# Tuning a minibinder against a winged helix-turn-helix domain

The target is a winged helix-turn-helix domain-containing protein from Nocardioides sp., possibly just one domain of it. The binding site spans a helical face and neighbouring loops.

Target sequence: MPTPARTDLPPAVERAIDILGNRVRVAILRSLVVEGPASRSELSARLNLSASLLQAHLRRLTEFGAITQDPAGTRSDHRKRVYHARRKDVDQLLNALVSAFQQ

Starting 84-residue minibinder: SLEEEVLSLVDELWALIDEADDLGPSEDVDDIIDEMEDFADDAVAAAFEAMEGDKAAKKQLKKDKKRLKKAIKVMKAIVKELKQ

Structure prediction before any mutation:
């Protein structure tokens, strides 16, 4: 007798899908990993994205901890903030997806 | 849509801020820019929440739109003065 399928995923896998299941967020992460750290305007140029669309995704990636940013200096040059991929956190997202296939 | 209008206003505001920054703003202007960047970031977040169906965010966007239009007027004046 077949067992009913279970489609619920572990929380770590669900989070990885939330973050990596969006082409813009994957493109941002890939650009930061492959092409190096960048400001918002540099990422906008690299990826041909409006500043506001890019900012929404940068906010989500920052909240998750997949990227970090240099804080504004003492005079607060917010547009000069440089975003860095946090490689260990990016790897953790990728490994979570891999783990879903390795039961 | 209201969400798209807000995002377009944010893009316009941030372009003006970039222009002012390139012109060498004073510390007082930098403080104004910081407040506007924080507000614009919150408006972007609210626009995306509203696109996802959040009714409170959609209500907030009407207020955000008005505030963004005022901020754009302020930044246009600042840029004009910095160019003198």
């Amino acid at each position: 007798m077949p067992t009913p399928a279970r489609t619920d995923l572990p929380p770590a896998v669900e989070r990885a899908i939330d973050i990596l299941g969006n082409r813009v967020r994957v493109a941002i992460l890939r650009s930061l990993v492959v092409e190096g750290p960048a400001s918002r305007s540099e990422l906008s140029a690299r990826l041909n994205l409006s500043a506001s669309l890019l900012q929404a995704h940068l906010r989500r990636l920052t909240e998750f901890g997949a990227i970090t940013q240099d804080p504004a200096g003492t005079r607060s040059d917010h547009r000069k903030r440089v975003y860095h991929a946090r490689r260990k956190d990016v790897d953790q997202l990728l490994n979570a997806l891999v783990s879903a296939f390795q039961q | 849509s209201l969400e798209e209008e807000v995002l377009s206003l944010v893009d316009e505001l941030w372009a003006l801020i970039d222009e002012a920054d390139d012109l060498g703003p004073s510390e007082d202007v930098d403080d104004i820019i910081d407040e506007m960047e924080d507000f614009a970031d919150d408006a972007v977040a609210a626009a995306f929440e509203a696109m996802e169906g959040d009714k409170a965010a959609k209500k907030q966007l009407k207020k955000d739109k008005k505030r963004l239009k005022k901020a754009i007027k302020v930044m246009k004046a600042i840029v004009k003065e910095l160019k003198q």

The binder meets the target's helical residues Arg40, Ala51, Ser52, Gln55, Ala56 and Arg59, and the loop around its Arg79. All structures and binding outcomes here are computed estimates, and none has been measured. Each mutant is built on the current lead and compared with it.

## E27S and D41N

Do E27S and D41N make the binder stickier? No, it is predicted to be less sticky.

Binder position 27 has no steady contact either way. Asp41, on binder helix 2, hydrogen-bonds to the target's Gln55 and salt-bridges with its Arg59, whereas neutral Asn makes only a backbone hydrogen bond to Arg59. The lost charge is the likelier cause, though neither mutation is isolated.

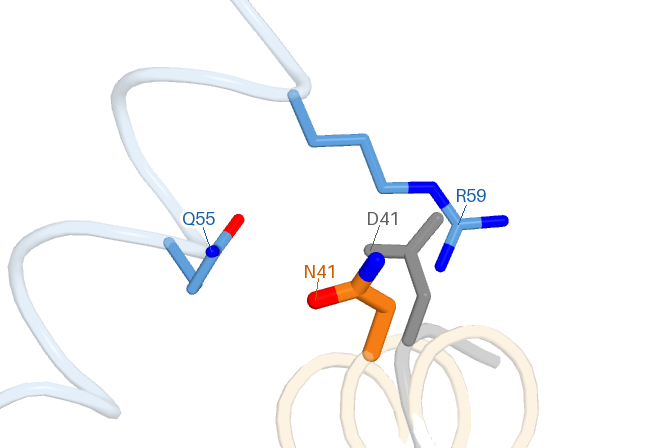
D41N beside target Gln55 and Arg59, with the old side chain gray, the new one orange and target residues blue. In every panel, a dashed line is a polar contact in that particular model; a bond that most other predictions lack is treated as absent in the text.

## D21Q

How would predicted binding shift with D21Q? It would probably strengthen.

Asp21, on binder helix 1, pairs with the target's Arg79 but sits near its like-charged Asp77. Gln rests against target Lys80 instead, and binder Asp22 and Asp34 gain salt bridges to that loop. Relief of repulsion may contribute. D21Q is carried forward.

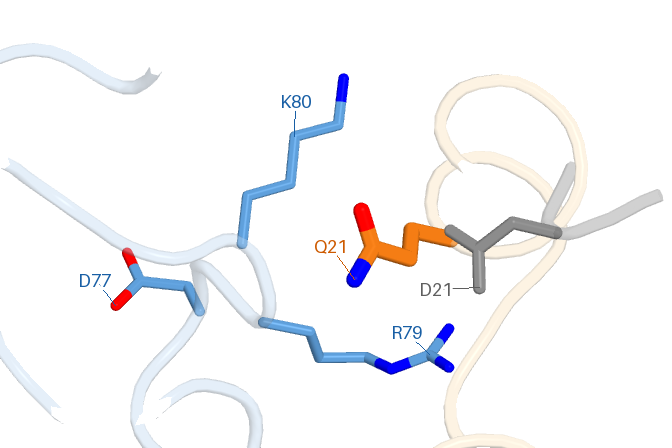
D21Q with target Asp77, Arg79 and Lys80.

## W14F

Does W14F improve, impair or maintain modelled binding? It likely improves it.

Both rings lie against the target's Arg40, Ala51 and Gln55. With the smaller Phe, binder Val10 reaches target Ser52 and binder Asp11 hydrogen-bonds to the target's Ala51 backbone, suggesting that helix 1 seats more snugly. W14F is kept.

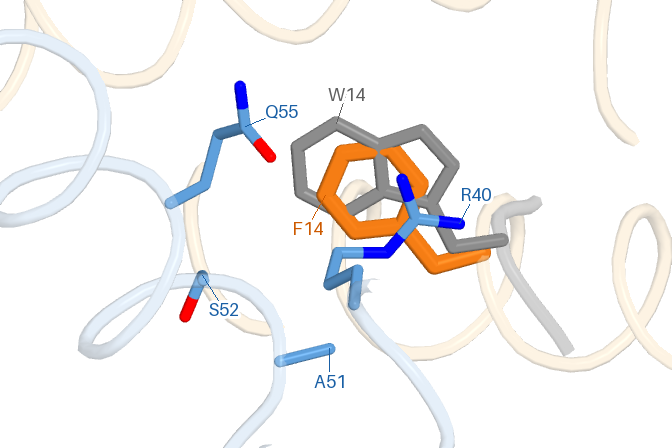
W14F with target Arg40, Ala51, Ser52 and Gln55.

## D30Q and D34H

Do D30Q and D34H leave binding better or worse? Better, by prediction.

Gln30 retains Asp's contact with the target's Arg79 and adds its His78. His34 gives up a salt bridge with target Arg81 but packs against Arg81 and His78 and hydrogen-bonds to the Arg79 backbone. Binder Glu37 now pairs with Arg81, and binder Asp31 bonds to His78. The loop seems more fully gripped, and both mutations join the current lead, sharing the credit.

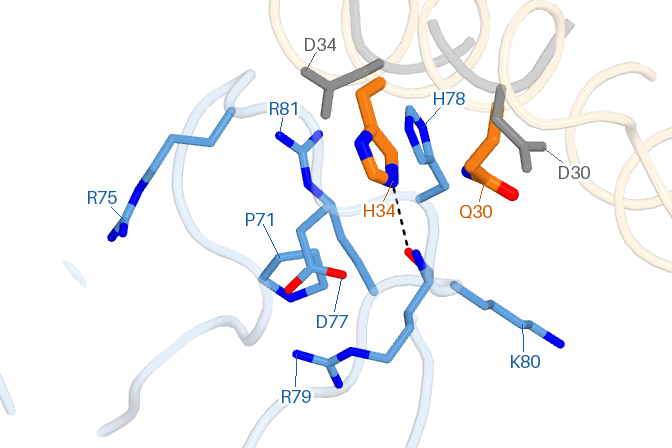
D30Q and D34H with target His78, Arg79, Lys80 and Arg81.

## L7I and A45K

Does computed binding get worse or better with L7I and A45K? Most likely neither.

Ile7 only grazes the target's Ser52, where Leu packed. Lys45 keeps Ala's contact with target Arg59 but brings a like charge close. The pair seems tolerated, but is not kept.

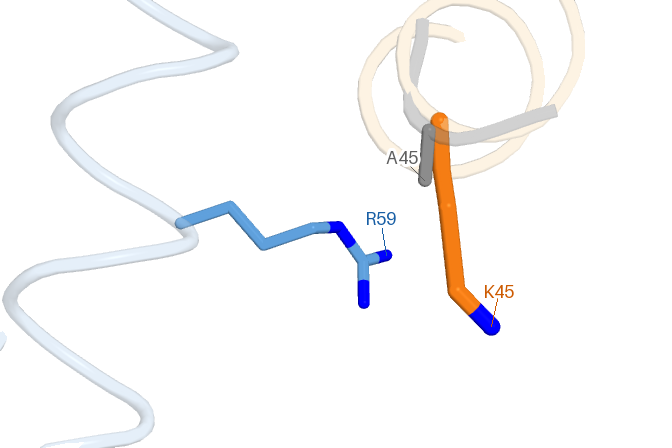
A45K with target Arg59.

## M51F

Would M51F be expected to raise or lower binding? It would likely leave it unchanged.

Neither Met nor Phe at this helix 2 position steadily touches the target, so the ring has little to offer.

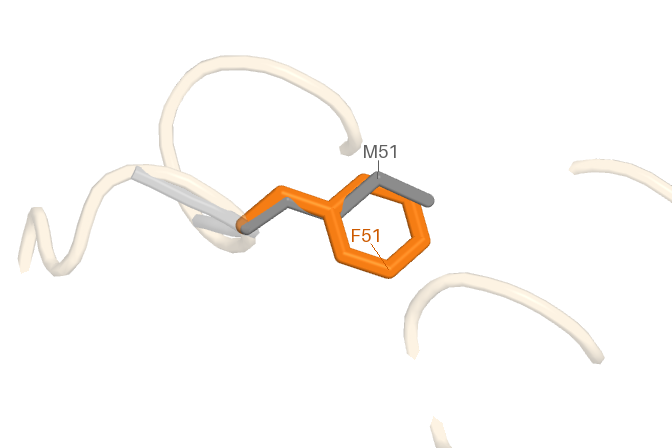
M51F, with no target residue close enough to draw.

## D11L

Does D11L make the binder stickier? No, far less sticky in the model.

Binder Asp11 hydrogen-bonds to both the side chain and backbone of the target's Ser52. Leu's side chain can do neither, and no reliable bound arrangement emerges, suggesting that these bonds anchor helix 1.

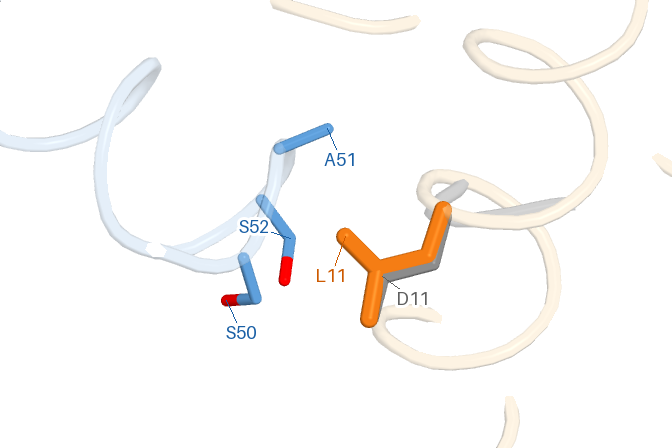
D11L laid onto the earlier pose, with target Ser50, Ala51 and Ser52.

## D42E and F48R

How would predicted binding shift with D42E and F48R? It would probably not shift.

Glu42 preserves Asp's salt bridge with the target's Arg59. Arg48 merely brushes target Ser52, Leu53 and Ala56, where Phe rested on Ala56, so that ring appears dispensable. The current lead stands.

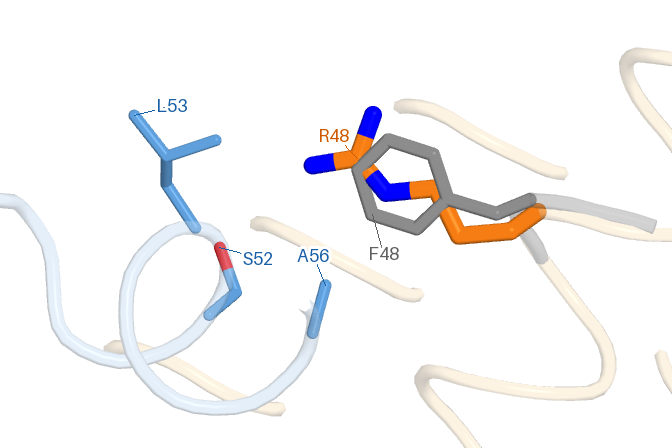
F48R with target Ser52, Leu53 and Ala56.

## Q21P

Does Q21P improve, impair or maintain modelled binding? It likely impairs it severely.

Pro loses Gln's contact with the target's Lys80 and scarcely reaches its Arg79. The binder shifts, and its Glu27 and Gln30 leave the loop. Lacking a backbone NH, proline may distort helix 1.

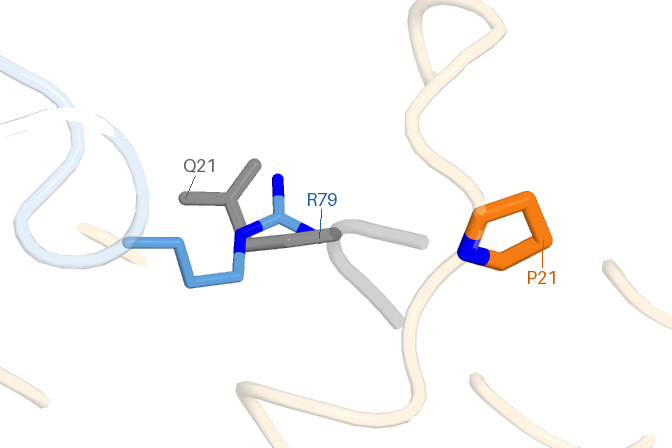
Q21P with target Arg79, the old binder laid onto the new pose.

## F14W and E37Q

Do F14W and E37Q leave binding better or worse? Much worse, by prediction.

Trp14 touches the same target residues as Phe, while Gln37 loses Glu's salt bridge with target Arg81. Trp was already the less favored ring, and the missing charge may add to the cost.

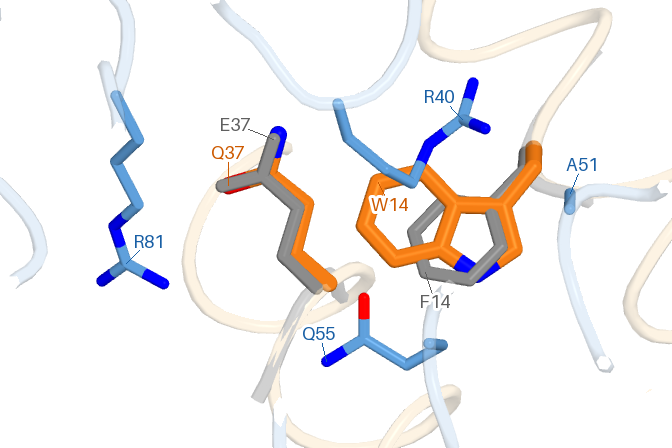
F14W and E37Q with target Arg40, Ala51, Gln55 and Arg81.

## D31S and E37Y

Does computed binding get worse or better with D31S and E37Y? Far worse, most likely.

Ser31 loses Asp's hydrogen bond to the target's His78. Tyr37 trades the salt bridge with target Arg81 for hydrogen bonds to its Arg40 and Gln55 and packing against His78. The binder shifts, and the new contacts apparently cannot replace the two acids.

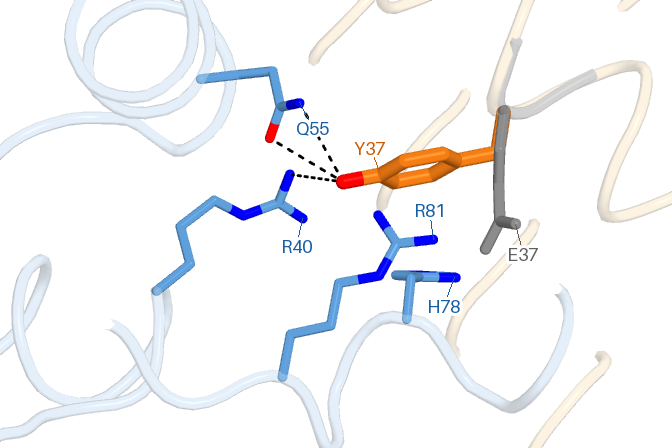
E37Y with target Arg40, Gln55, His78 and Arg81, the old binder laid onto the new pose.

## V44L

Would V44L be expected to raise or lower binding? Lower it sharply, most likely.

Binder Val44 nestles against the target's Ser52 and Ala56. Leu also reaches target Gln55, but binder Leu7 and Val10 lose Ser52. The larger side chain may wedge the surfaces apart.

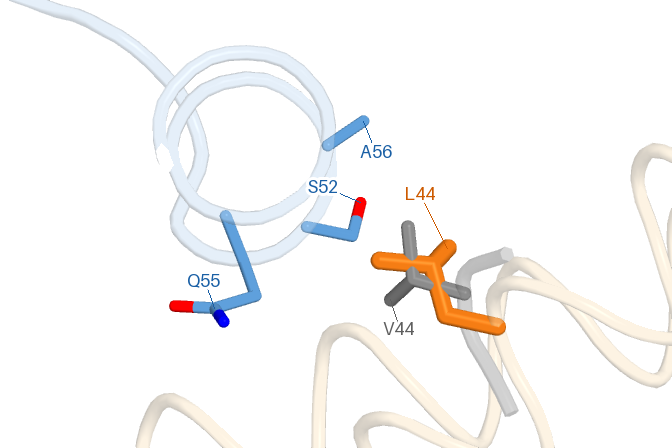
V44L with target Ser52, Gln55 and Ala56.

## V10Q and D38E

Do V10Q and D38E make the binder stickier? No, it is expected to be much less sticky.

Gln10 hardly meets the target's Ser52, where Val packed. Glu38 keeps Asp's charge yet loses its salt bridge with target Arg81, and the binder shifts. Side-chain length may matter at either position.

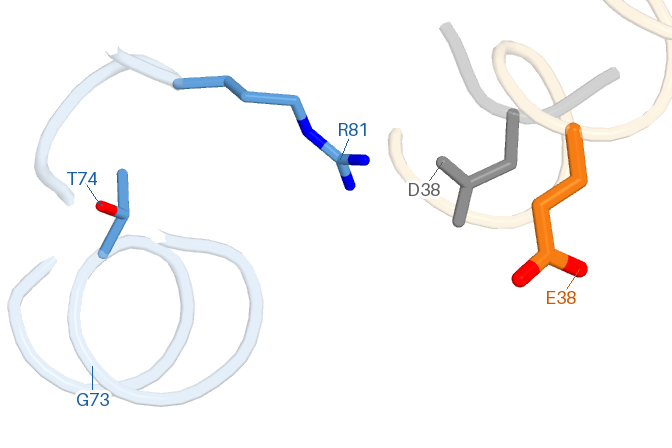
D38E with target Gly73, Thr74 and Arg81.

## A45P

How would predicted binding shift with A45P? It would likely weaken.

Pro still touches the target's Arg59, but binder Asp41 stops packing there and binder His34 loses its backbone bond to target Arg81. Since Lys seemed acceptable at position 45, strain in helix 2 is a plausible cause.

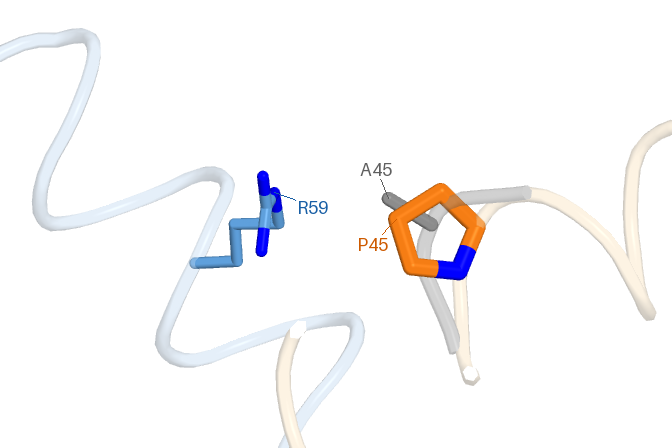
A45P with target Arg59.

## L7S and D18N

Do L7S and D18N improve, impair or maintain modelled binding? They likely impair it.

Ser7 has little of Leu's contact with the target's Ser52. Asn18 reduces Asp's salt bridge with target Arg40 to a hydrogen bond and loses contact with target Ser41. Position 7 seemed forgiving earlier, which points tentatively to the lost charge.

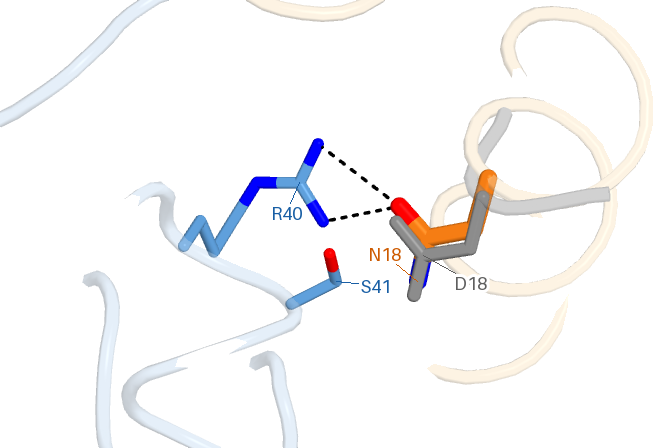
D18N with target Arg40 and Ser41.

## Q21T

Does Q21T leave binding better or worse? Worse, by prediction.

Thr still meets the target's Lys80, but binder Asp31 and His34 each lose a hydrogen bond to the loop. Removing the original charge is thus probably not the whole story, and Gln's longer, unbranched shape may fit better.

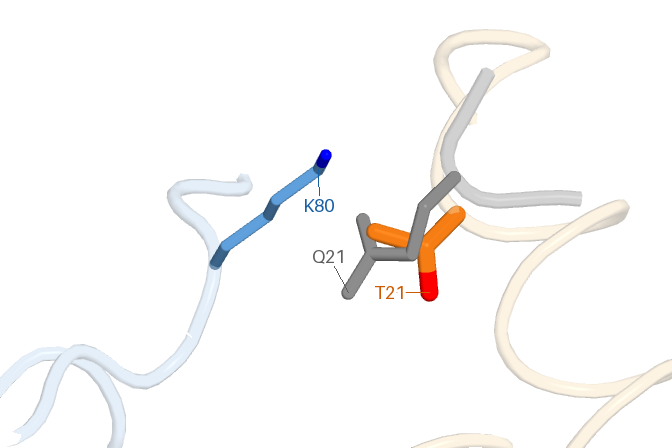
Q21T with target Lys80.

## D41P and D42E

Does computed binding get worse or better with D41P and D42E? Far worse, most likely.

Binder Pro41 still touches the target's Gln55 but loses Asp's hydrogen bond there, and both binder positions lose their salt bridges with target Arg59. D42E was tolerated in another pairing, making the helix-breaking proline the likelier cause.

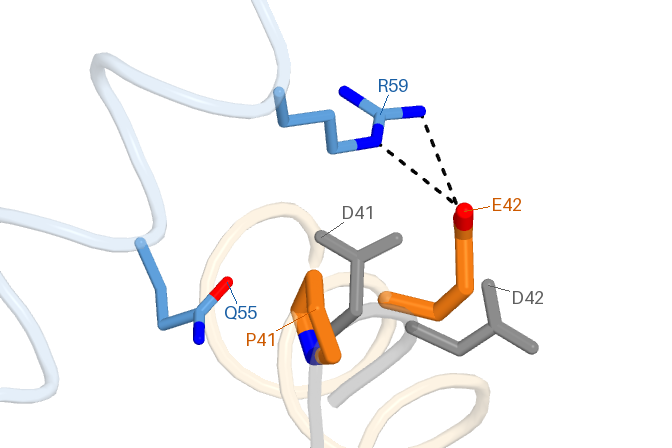
D41P and D42E with target Gln55 and Arg59.

## L7E

Would L7E be expected to raise or lower binding? It would likely leave it unchanged.

Glu only skims the target's Ser52, so Leu's packing there seems to contribute little. The current lead stays.

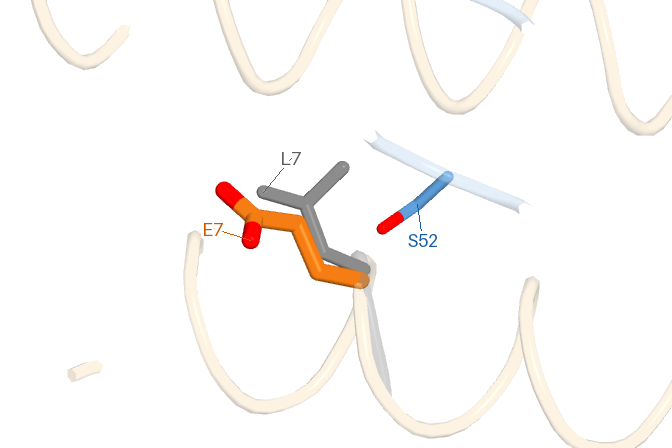
L7E with target Ser52.

## F14K and E27L

Do F14K and E27L make the binder stickier? No, far less sticky in the model.

Phe14 lay against the target's Arg40, Ala51 and Gln55, and Glu27 against its His78. The mutant finds no dependable placement. Replacing a ring with a positive charge beside Arg40 is a plausible cause, though Leu27 may contribute.

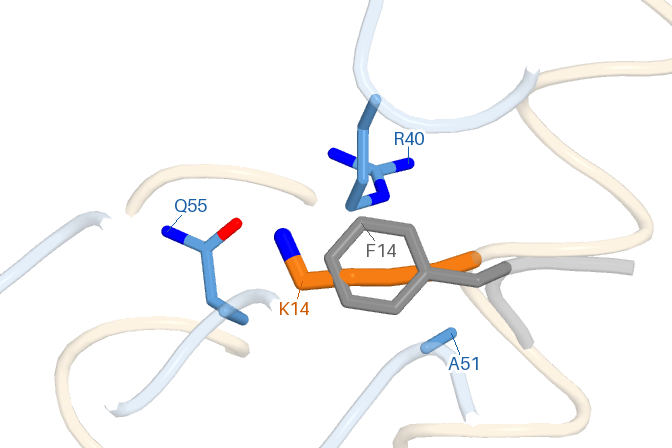
F14K with target Arg40, Ala51 and Gln55.

## What this target wants from a binder

The best design carries W14F, D21Q, D30Q and D34H. It is predicted to bind far better than the start, with a confidently modelled interface.

Final sequence: SLEEEVLSLVDELFALIDEAQDLGPSEDVQDIIHEMEDFADDAVAAAFEAMEGDKAAKKQLKKDKKRLKKAIKVMKAIVKELKQ

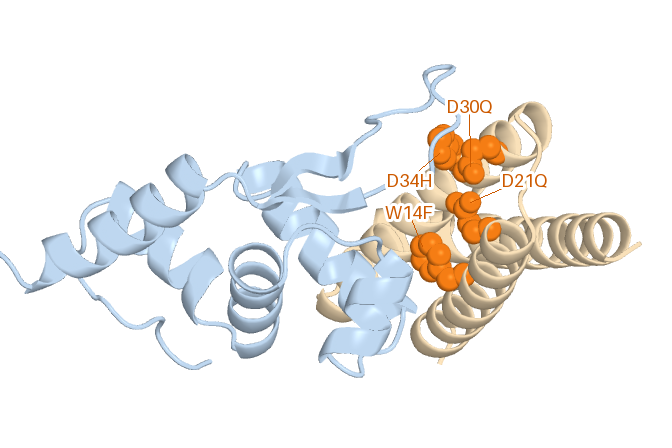
The final complex, target pale blue and binder pale orange, with side chains that differ from the start as orange spheres.

On the target's helical face, the predictions favor binder Asp11 bonding to Ser52, Phe14 lying against Arg40, Ala51 and Gln55, and compact Val44 over Ser52 and Ala56. Along the target's loop, they favor binder Gln21 and the Gln30 and His34 pair.

They also favor acids facing the target's arginines: binder Asp18 at Arg40, Glu37 and Asp38 at Arg81, and Asp41 with an acid at 42 at Arg59. This evidence comes from paired mutations, so each acid's share is uncertain.

Binder positions 7, 48 and 51 appear flexible in what they accept. The predictions argue against proline in the interface helices, Leu at 11 or 44, and Trp or probably Lys at 14.